# Side-chain substitutions in a minibinder against a Mortierella resolvase HTH domain-containing protein

The target was a resolvase HTH domain-containing protein from an unclassified Mortierella, possibly a single domain of it. The binder was a three-helix minibinder of 79 residues.

Target sequence: MKATPTATVDEAVQLLQQGLSTRQTAERLNISAATASRILATHKDSMPPDHKVNKGGRPRKIPPEAVDNLRNNVELGLVTSLDQAKCEFDKAAQGGNVSMATVKRRLKEAGVRVDK

Starting binder sequence: MLMMAMKLLPLIQRLIDRIQRVGDRRLLLMILFVRNDVQNLMEDVMSGRMSEARGDHEFNRYVRRFMWIRRRVRALESQ

The two are predicted to dock like this:
Amino acid sequence: MKATPTATVDEAVQLLQQGLSTRQTAERLNISAATASRILATHKDSMPPDHKVNKGGRPRKIPPEAVDNLRNNVELGLVTSLDQAKCEFDKAAQGGNVSMATVKRRLKEAGVRVDK
Amino acid sequence: MLMMAMKLLPLIQRLIDRIQRVGDRRLLLMILFVRNDVQNLMEDVMSGRMSEARGDHEFNRYVRRFMWIRRRVRALESQ
Repeated sequence: MKATPTATVDEAVQLLQQGLSTRQTAERLNISAATASRILATHKDSMPPDHKVNKGGRPRKIPPEAVDNLRNNVELGLVTSLDQAKCEFDKAAQGGNVSMATVKRRLKEAGVRVDK
Repeated sequence: MLMMAMKLLPLIQRLIDRIQRVGDRRLLLMILFVRNDVQNLMEDVMSGRMSEARGDHEFNRYVRRFMWIRRRVRALESQ
């Protein structure tokens, strides 16, 4: 009875770096999907918990989390237009459907710049 | 969400390359987990195992993890 050896973890990392999927990696190393999942789960423990410090206070139609998510997506180039930003805010908004004026106001408040 | 996920994958690959240059094995495993999670998310949404709405929620979690890792990488690059 042996723990998963460090060499197997290192080999799995090397194969993933080469672009193999988790499935391809498990096949190459001749390990079960359960073993591959355990290796991945063990290393996820180093990641930070889900983001959120909820300040409390009055409910906002667009939650601050949605503005933070959008800021990240704009910074990464995943959101590039106001229409796209509105789409993202509509998904997050209490009651849905957010006017473009509200979208523009919240982006201005947050200092987020989106190409039109 | 699927379009944004497709665009994130090349960004993940570029961050993988940056992590390889700084030589941090823990960050490398963490970013490979993010790639795996994003790929699985895309498959689950495309197959109908996960709704588009749930997929959007999960995707934003993975973007936050990506940003955290990138900040750590930037800190190492500045040493």

In the starting model, binder helix 3 lay along target Asn69, Asn72, Asn73, Glu75, Leu76 and Leu78, a surface that combined polar groups with two nonpolar leucines. It also reached a target loop containing Met47 and Pro48. Binder helix 1 shared the leucines, while helix 2 extended toward target Asp10, Val13, Gln17 and His43.

All structures were computed, and whether a substitution strengthened or weakened binding was a prediction that no measurement checked. Each trial modified the best design so far, called the reference, which at first was the starting design. Below, target residues are labelled as such, and all others belong to the binder.

## Trial 1: Phenylalanine in place of Met67

Met67, on helix 3, rested against target Asn72, Glu75 and Leu76. Its replacement by phenylalanine was strongly disfavored by the calculation. The ring kept all three neighbors, while Met30 and Leu32 lost contact with target Met47 and Gln17, respectively. The local contacts did not explain the result, although a rigid ring may fit this surface less well than a flexible chain.

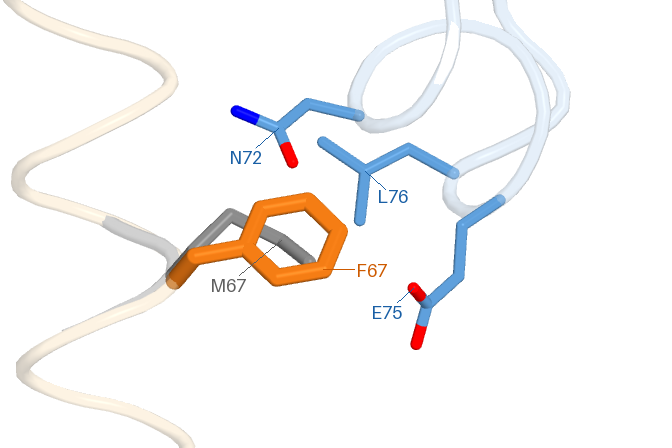
Phenylalanine (orange) in place of Met67 (gray), with target Asn72, Glu75 and Leu76 (blue) and the old binder overlaid on the new pose. Dashes in these pictures mark polar contacts in a single prediction; the text counts only contacts that most of the models share.

## Trial 2: Glutamine in place of Phe33

Phe33, on helix 2, lay against target Leu40 and His43. With glutamine there, predicted binding was essentially unchanged, and the reference was kept. The binder shifted, leaving Gln33 just grazing target Gln18. Arg25 lost its salt bridge to target Asp10, but Arg65 gained one to target Asp50, so losses and gains may have balanced.

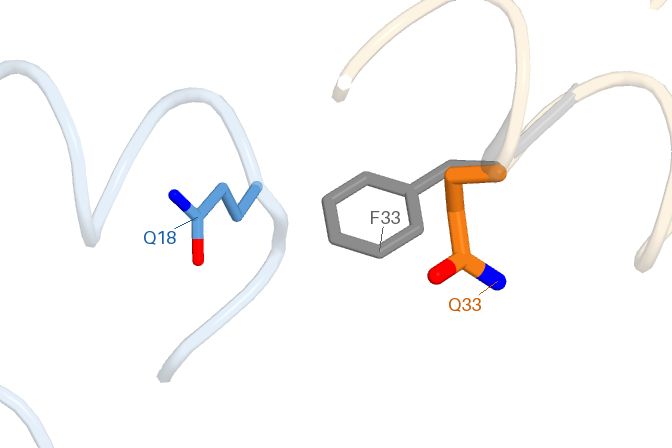
Glutamine in place of Phe33 near target Gln18, with the old binder overlaid on the new pose.

## Trial 3: Valine in place of Met4, alanine in place of Val34

Met4, on helix 1, touched target Leu78, whereas Val34, on helix 2, had no consistent target partner. The modelled interface deteriorated sharply. Val4 still reached target Leu78 and Ala34 made no steady contact, but Asn60 lost its hydrogen bond to target Asn73 and Asp56 its packing against target Lys91. Both substitutions removed nonpolar bulk, which could have loosened the interface or the binder's own fold.

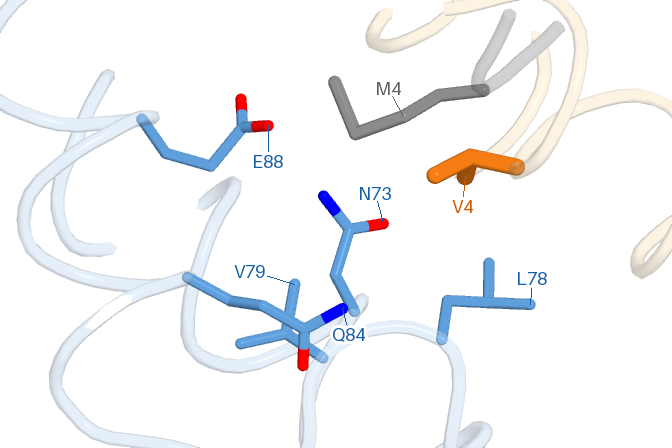
Valine in place of Met4, with target Asn73, Leu78, Val79, Gln84 and Glu88.

## Trial 4: Methionine in place of Arg26, glutamate in place of Arg70

Arg26, on helix 2, only brushed target His43, while Arg70, on helix 3, formed a salt bridge with target Glu75. The pair of substitutions gave a predicted loss. In a shifted pose, Met26 met target Glu11, and Glu70 had no steady partner. Placing a negative charge near an acidic target residue was a plausible cause, though its effect was not isolated.

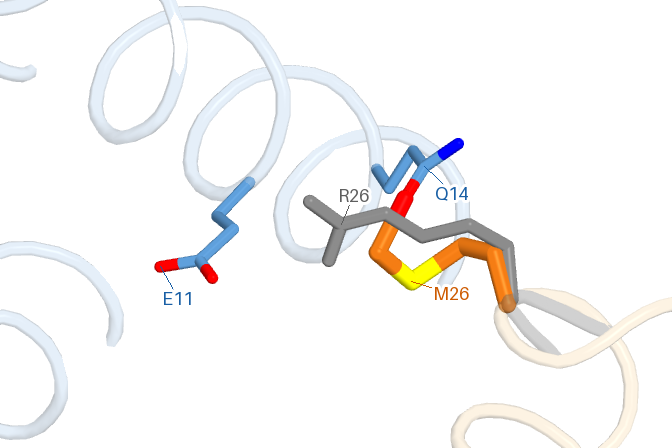
Methionine in place of Arg26 near target Glu11 and Gln14, with the old binder overlaid on the new pose.

## Trial 5: Tryptophan in place of Arg64

Arg64, on helix 3, made a hydrogen bond to target Asn69. Tryptophan was favored by the calculation, and this design became the reference. Trp64 retained the bond and added packing against target His51, Asp68 and Asn72, the last of which Val63 now also touched. An indole can donate a hydrogen bond while covering a broad surface, which probably outweighed the lost bond between Asn60 and target Asn73.

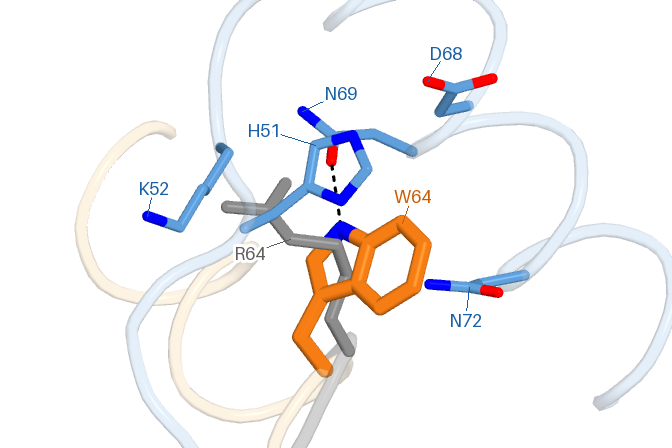
Tryptophan in place of Arg64, with target His51, Lys52, Asp68, Asn69 and Asn72.

## Trial 6: Glutamine in place of Asn36, aspartate in place of Arg61

Neither Asn36, on helix 2, nor Arg61, on helix 3, had a steady target contact in the reference. When both were replaced, the modelled interface deteriorated. The binder moved, and Asp61 packed against and hydrogen-bonded to target His51, while Gln36 stayed unengaged. The added contacts offered no explanation for the predicted loss.

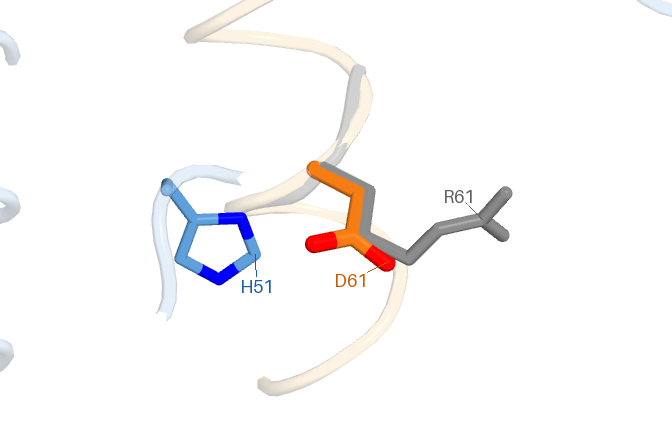
Aspartate in place of Arg61 near target His51, with the old binder overlaid on the new pose.

## Trial 7: Serine in place of Phe59, lysine in place of Arg70

On helix 3, Phe59 covered target Leu78 and Arg70 paired with target Glu75. The result was a large predicted loss. The variant could not be placed reliably on the target, so its contacts were unknown. Lysine preserves the charge whereas serine gives up a nonpolar ring, making position 59 the likelier, but unproven, cause.

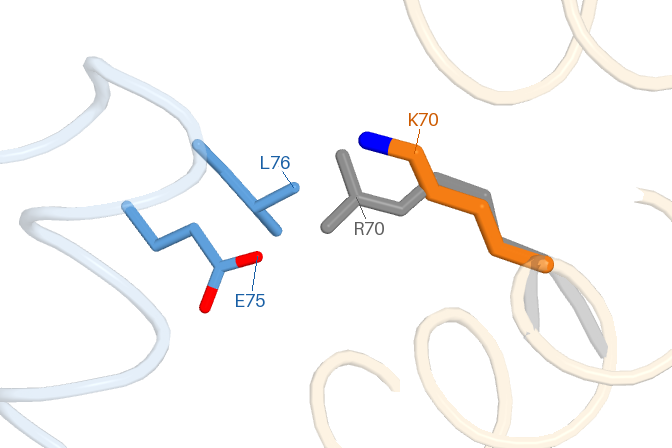
Lysine in place of Arg70 near target Glu75 and Leu76, with the variant overlaid on the earlier design's pose.

## Trial 8: Asparagine in place of Gly23, lysine in place of Met67

Gly23 sat in a loop with no regular target partner, and Met67 touched target Asn72, Glu75 and Leu76. The calculation strongly disfavored the combination. In an altered pose, Lys67 hydrogen-bonded to target Asn72 and formed a salt bridge with target Glu75 but left target Leu76; Asn23 remained unengaged. The polar bonds may not have repaid the lost nonpolar packing, although removing glycine could also have strained the loop.

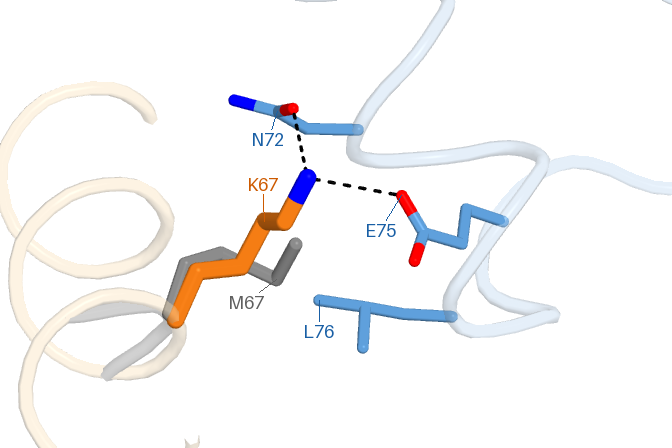
Lysine in place of Met67 near target Asn72, Glu75 and Leu76, with the old binder overlaid on the new pose.

## Trial 9: Glutamine in place of Asn60, tyrosine in place of Trp68

On helix 3, Asn60 lay against target Asn69 and Trp68 against target Pro48. The modelled interface improved, and both substitutions joined Trp64 in the reference. Each new residue kept the old contact, and Gln60 added a hydrogen bond to target Asn73. Elsewhere, Lys7 gained packing with target Leu78, and Asp56 with target Lys91. Glutamine's longer reach or tyrosine's smaller ring may have helped, but their effects could not be separated.

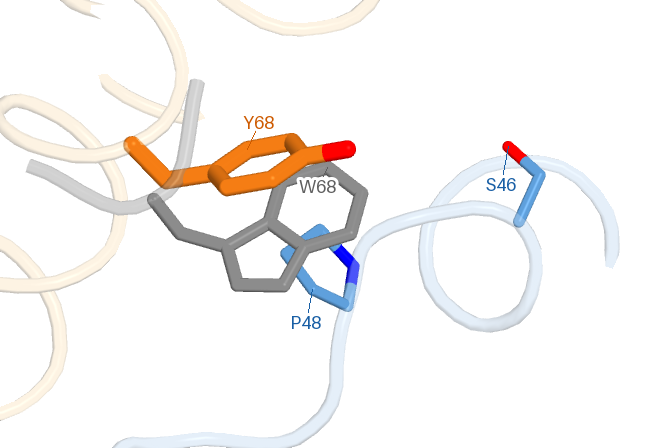
Tyrosine in place of Trp68, with target Ser46 and Pro48.

## Trial 10: Phenylalanine in place of Leu29, histidine in place of Phe33

On helix 2, Leu29 touched target Val13 and His43, and Phe33 touched target Leu40. The calculation showed no clear preference, so the reference stood. The pose changed, and neither new side chain held a target contact. As in trial 2, this suggested that the contacts from this part of helix 2 were dispensable.

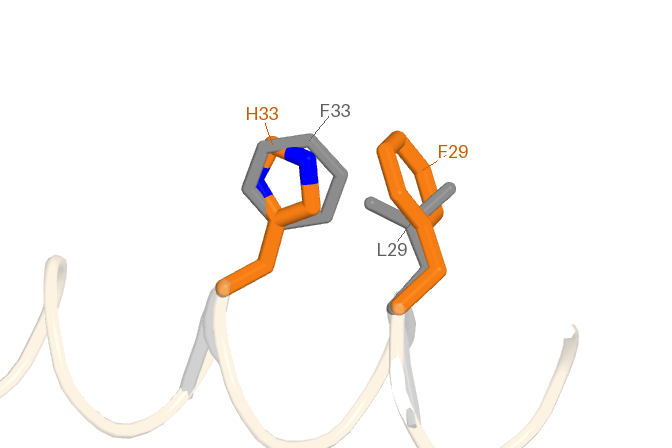
Phenylalanine in place of Leu29 and histidine in place of Phe33, with the old binder overlaid on the new pose and no target residue near enough to draw.

## Trial 11: Asparagine in place of Gln60, isoleucine in place of Tyr62

Gln60 touched target Asn69 and hydrogen-bonded to target Asn73, while Tyr62, also on helix 3, had no steady target contact. Together the substitutions gave a predicted gain and were carried into the reference.

Asn60 kept only the contact with target Asn69, and Ile62 had no steady partner, but the binder settled differently. Leu29, Leu32 and Phe33 gave up contacts, Arg26 and Met30 reached target Asp10, and Trp64 now lay along target Ser46 through Pro49. Isoleucine may have altered packing within the binder and so permitted this pose, though it was not tested alone.

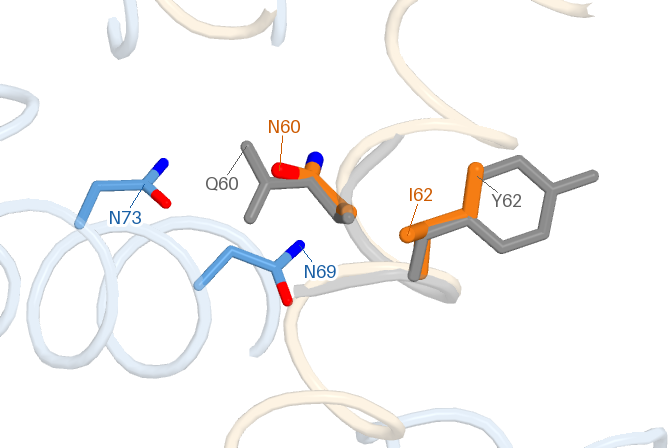
Asparagine in place of Gln60 and isoleucine in place of Tyr62, with target Asn69 and Asn73 and the old binder overlaid on the new pose.

## Trial 12: Arginine in place of Trp64

Trp64 nestled among target Ser46, Met47, Pro48, Pro49, Asp68 and Asn72, with a hydrogen bond to target Asn69 and a backbone hydrogen bond to target Gln17. Restoring arginine caused a large predicted loss. Of those contacts only the bond to target Asn69 survived, and the binder shifted. Together with trial 5, this pointed to broad ring packing as tryptophan's advantage.

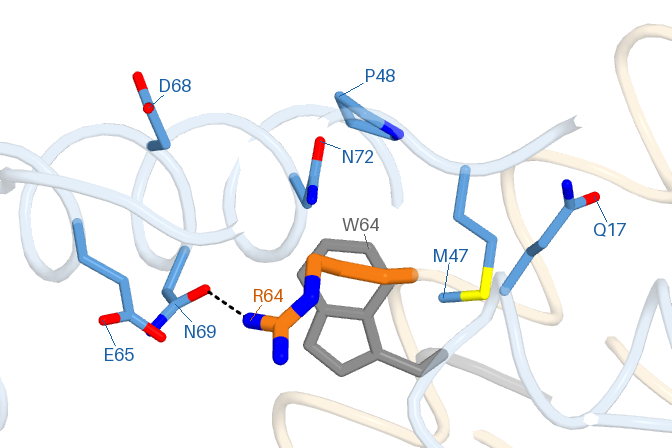
Arginine in place of Trp64, with target Gln17, Met47, Pro48, Glu65, Asp68, Asn69 and Asn72.

## Trial 13: Glutamine in place of Arg65, methionine in place of Phe66

On helix 3, Arg65 grazed target Gln17 and Phe66 leaned on target Leu76. The modelled interface deteriorated markedly. Neither replacement held a target contact, and as the binder moved, Arg26 and Met30 lost their packing against target Asp10. Removing the ring from the leucine patch was a reasonable explanation, but position 65 may have contributed.

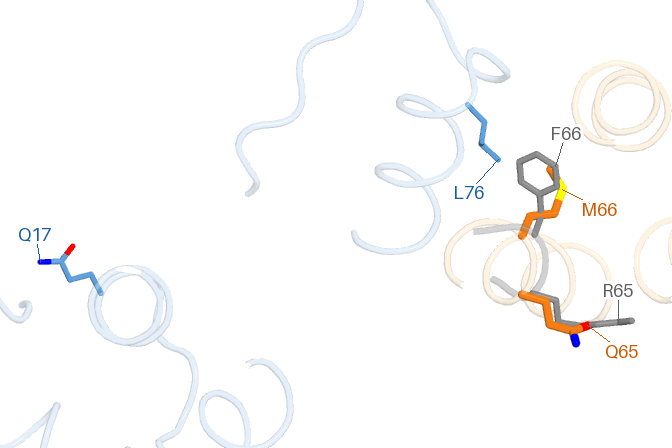
Glutamine in place of Arg65 and methionine in place of Phe66, with target Gln17 and Leu76.

## Trial 14: Histidine in place of Arg26, tyrosine in place of Arg70

Arg26 lay against target Ala7 and Asp10 and formed a salt bridge with target Glu11, while Arg70 formed another with target Glu75. This variant was disfavored by the calculation. His26 retained only target Ala7, and Tyr70 had no lasting contact. The removal of both charge pairs probably mattered, in unknown proportions.

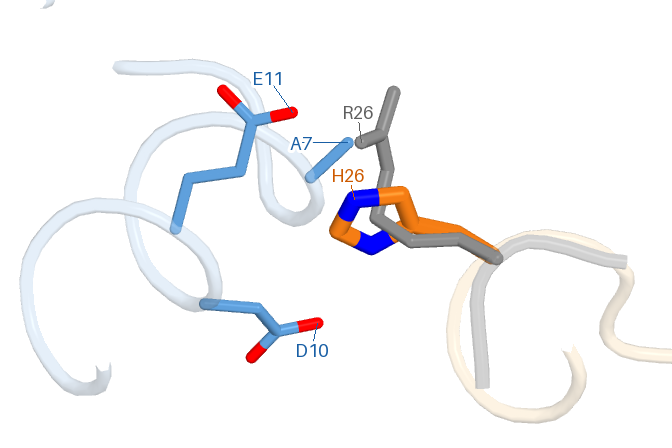
Histidine in place of Arg26, with target Ala7, Asp10 and Glu11.

## Trial 15: Histidine in place of Asn60, arginine in place of Trp64

Asn60 touched target Asn69, and Trp64 spanned the surface from target Pro48 to target Asn72. A large predicted loss followed their replacement. In a shifted pose, His60 touched target Asn69 and Arg64 kept only a hydrogen bond to it. Arginine alone had been very costly in trial 12, so little could be inferred about histidine.

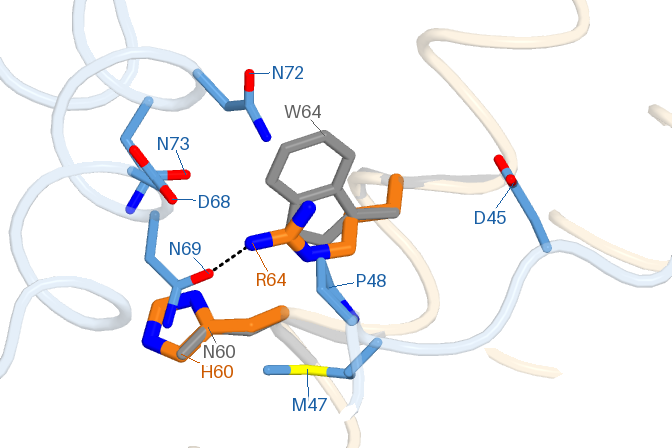
Histidine in place of Asn60 and arginine in place of Trp64, with target Asp45, Met47, Pro48, Asp68, Asn69, Asn72 and Asn73 and the old binder overlaid on the new pose.

## Trial 16: Threonine in place of Asn60

Asn60, which rested on target Asn69, was next replaced alone. Threonine was strongly disfavored by the calculation. It kept that contact, but Val63 parted from target Asn72 and Tyr68 lost packing against target Asp10. Threonine branches close to the backbone and may have disturbed the seating of helix 3.

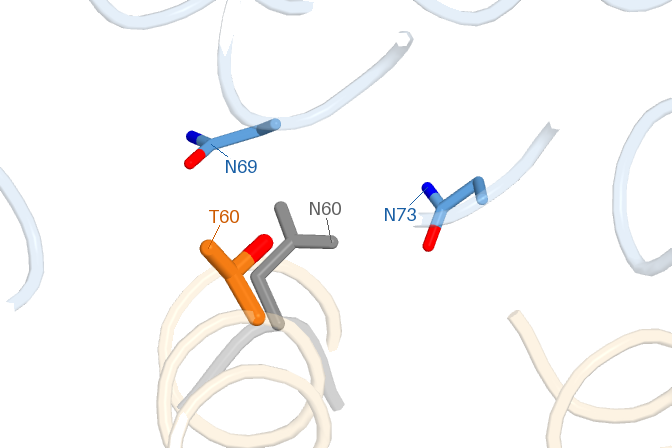
Threonine in place of Asn60, with target Asn69 and Asn73.

## Trial 17: Arginine in place of Met30

Met30, on helix 2, lay across target Asp10 and Gln14. With arginine there, the modelled interface deteriorated. Arg30 found no steady partner, Arg26 lost packing against target Asp10, and Tyr68 left target His43. Despite the acidic surface nearby, methionine's packing apparently served better than another positive charge.

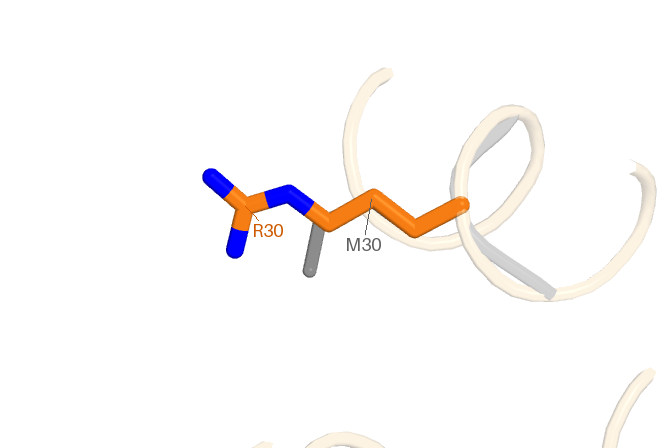
Arginine in place of Met30, with the old binder overlaid on the new pose and no target residue near enough to draw.

## The final design and the target's preferences

The best design overall came from trial 11. It carried tryptophan in place of Arg64, tyrosine in place of Trp68 and isoleucine in place of Tyr62, with position 60 back at its original asparagine. Its predicted gain over the start was large, and its interface was modelled with confidence.

Final binder sequence: MLMMAMKLLPLIQRLIDRIQRVGDRRLLLMILFVRNDVQNLMEDVMSGRMSEARGDHEFNRIVWRFMYIRRRVRALESQ

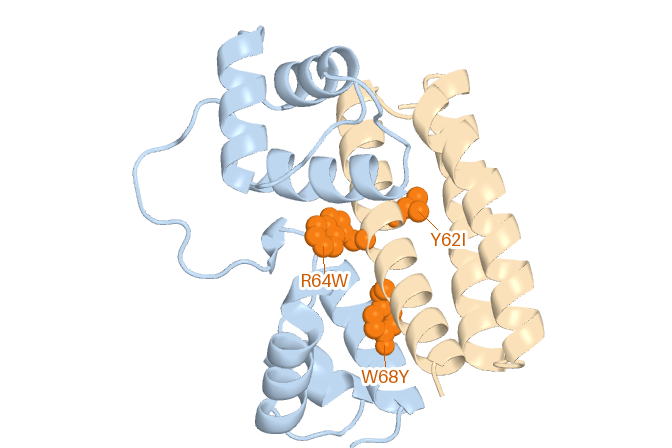
The final complex, with the target pale blue, the binder pale orange and the side chains that differ from the start as orange spheres.

The predictions favored an interface carried by helix 3. The clearest preference was for tryptophan at position 64, spanning the target's Pro48 loop and its Asn69 helix. Nonpolar side chains covered target Leu76 and Leu78: Phe59, Phe66 and a flexible Met67, supported by Met4, Leu8 and Leu11 from helix 1. Tyr68, which hydrogen-bonded to target Asp10, and Ile62 were also favored, though only in combinations.

Around this center, the favored design paired positive charges with target acids: Arg26 with target Glu11, Arg70 with target Glu75 and Arg72 with target Asp10. Positions 29 and 33 tolerated the changes tried. The predictions argued against arginine at 64 or 30, phenylalanine at 67 and threonine at 60. Less directly, paired substitutions warned against shrinking the side chains over the target's leucines, making them polar, or giving up the salt bridges at positions 26 and 70.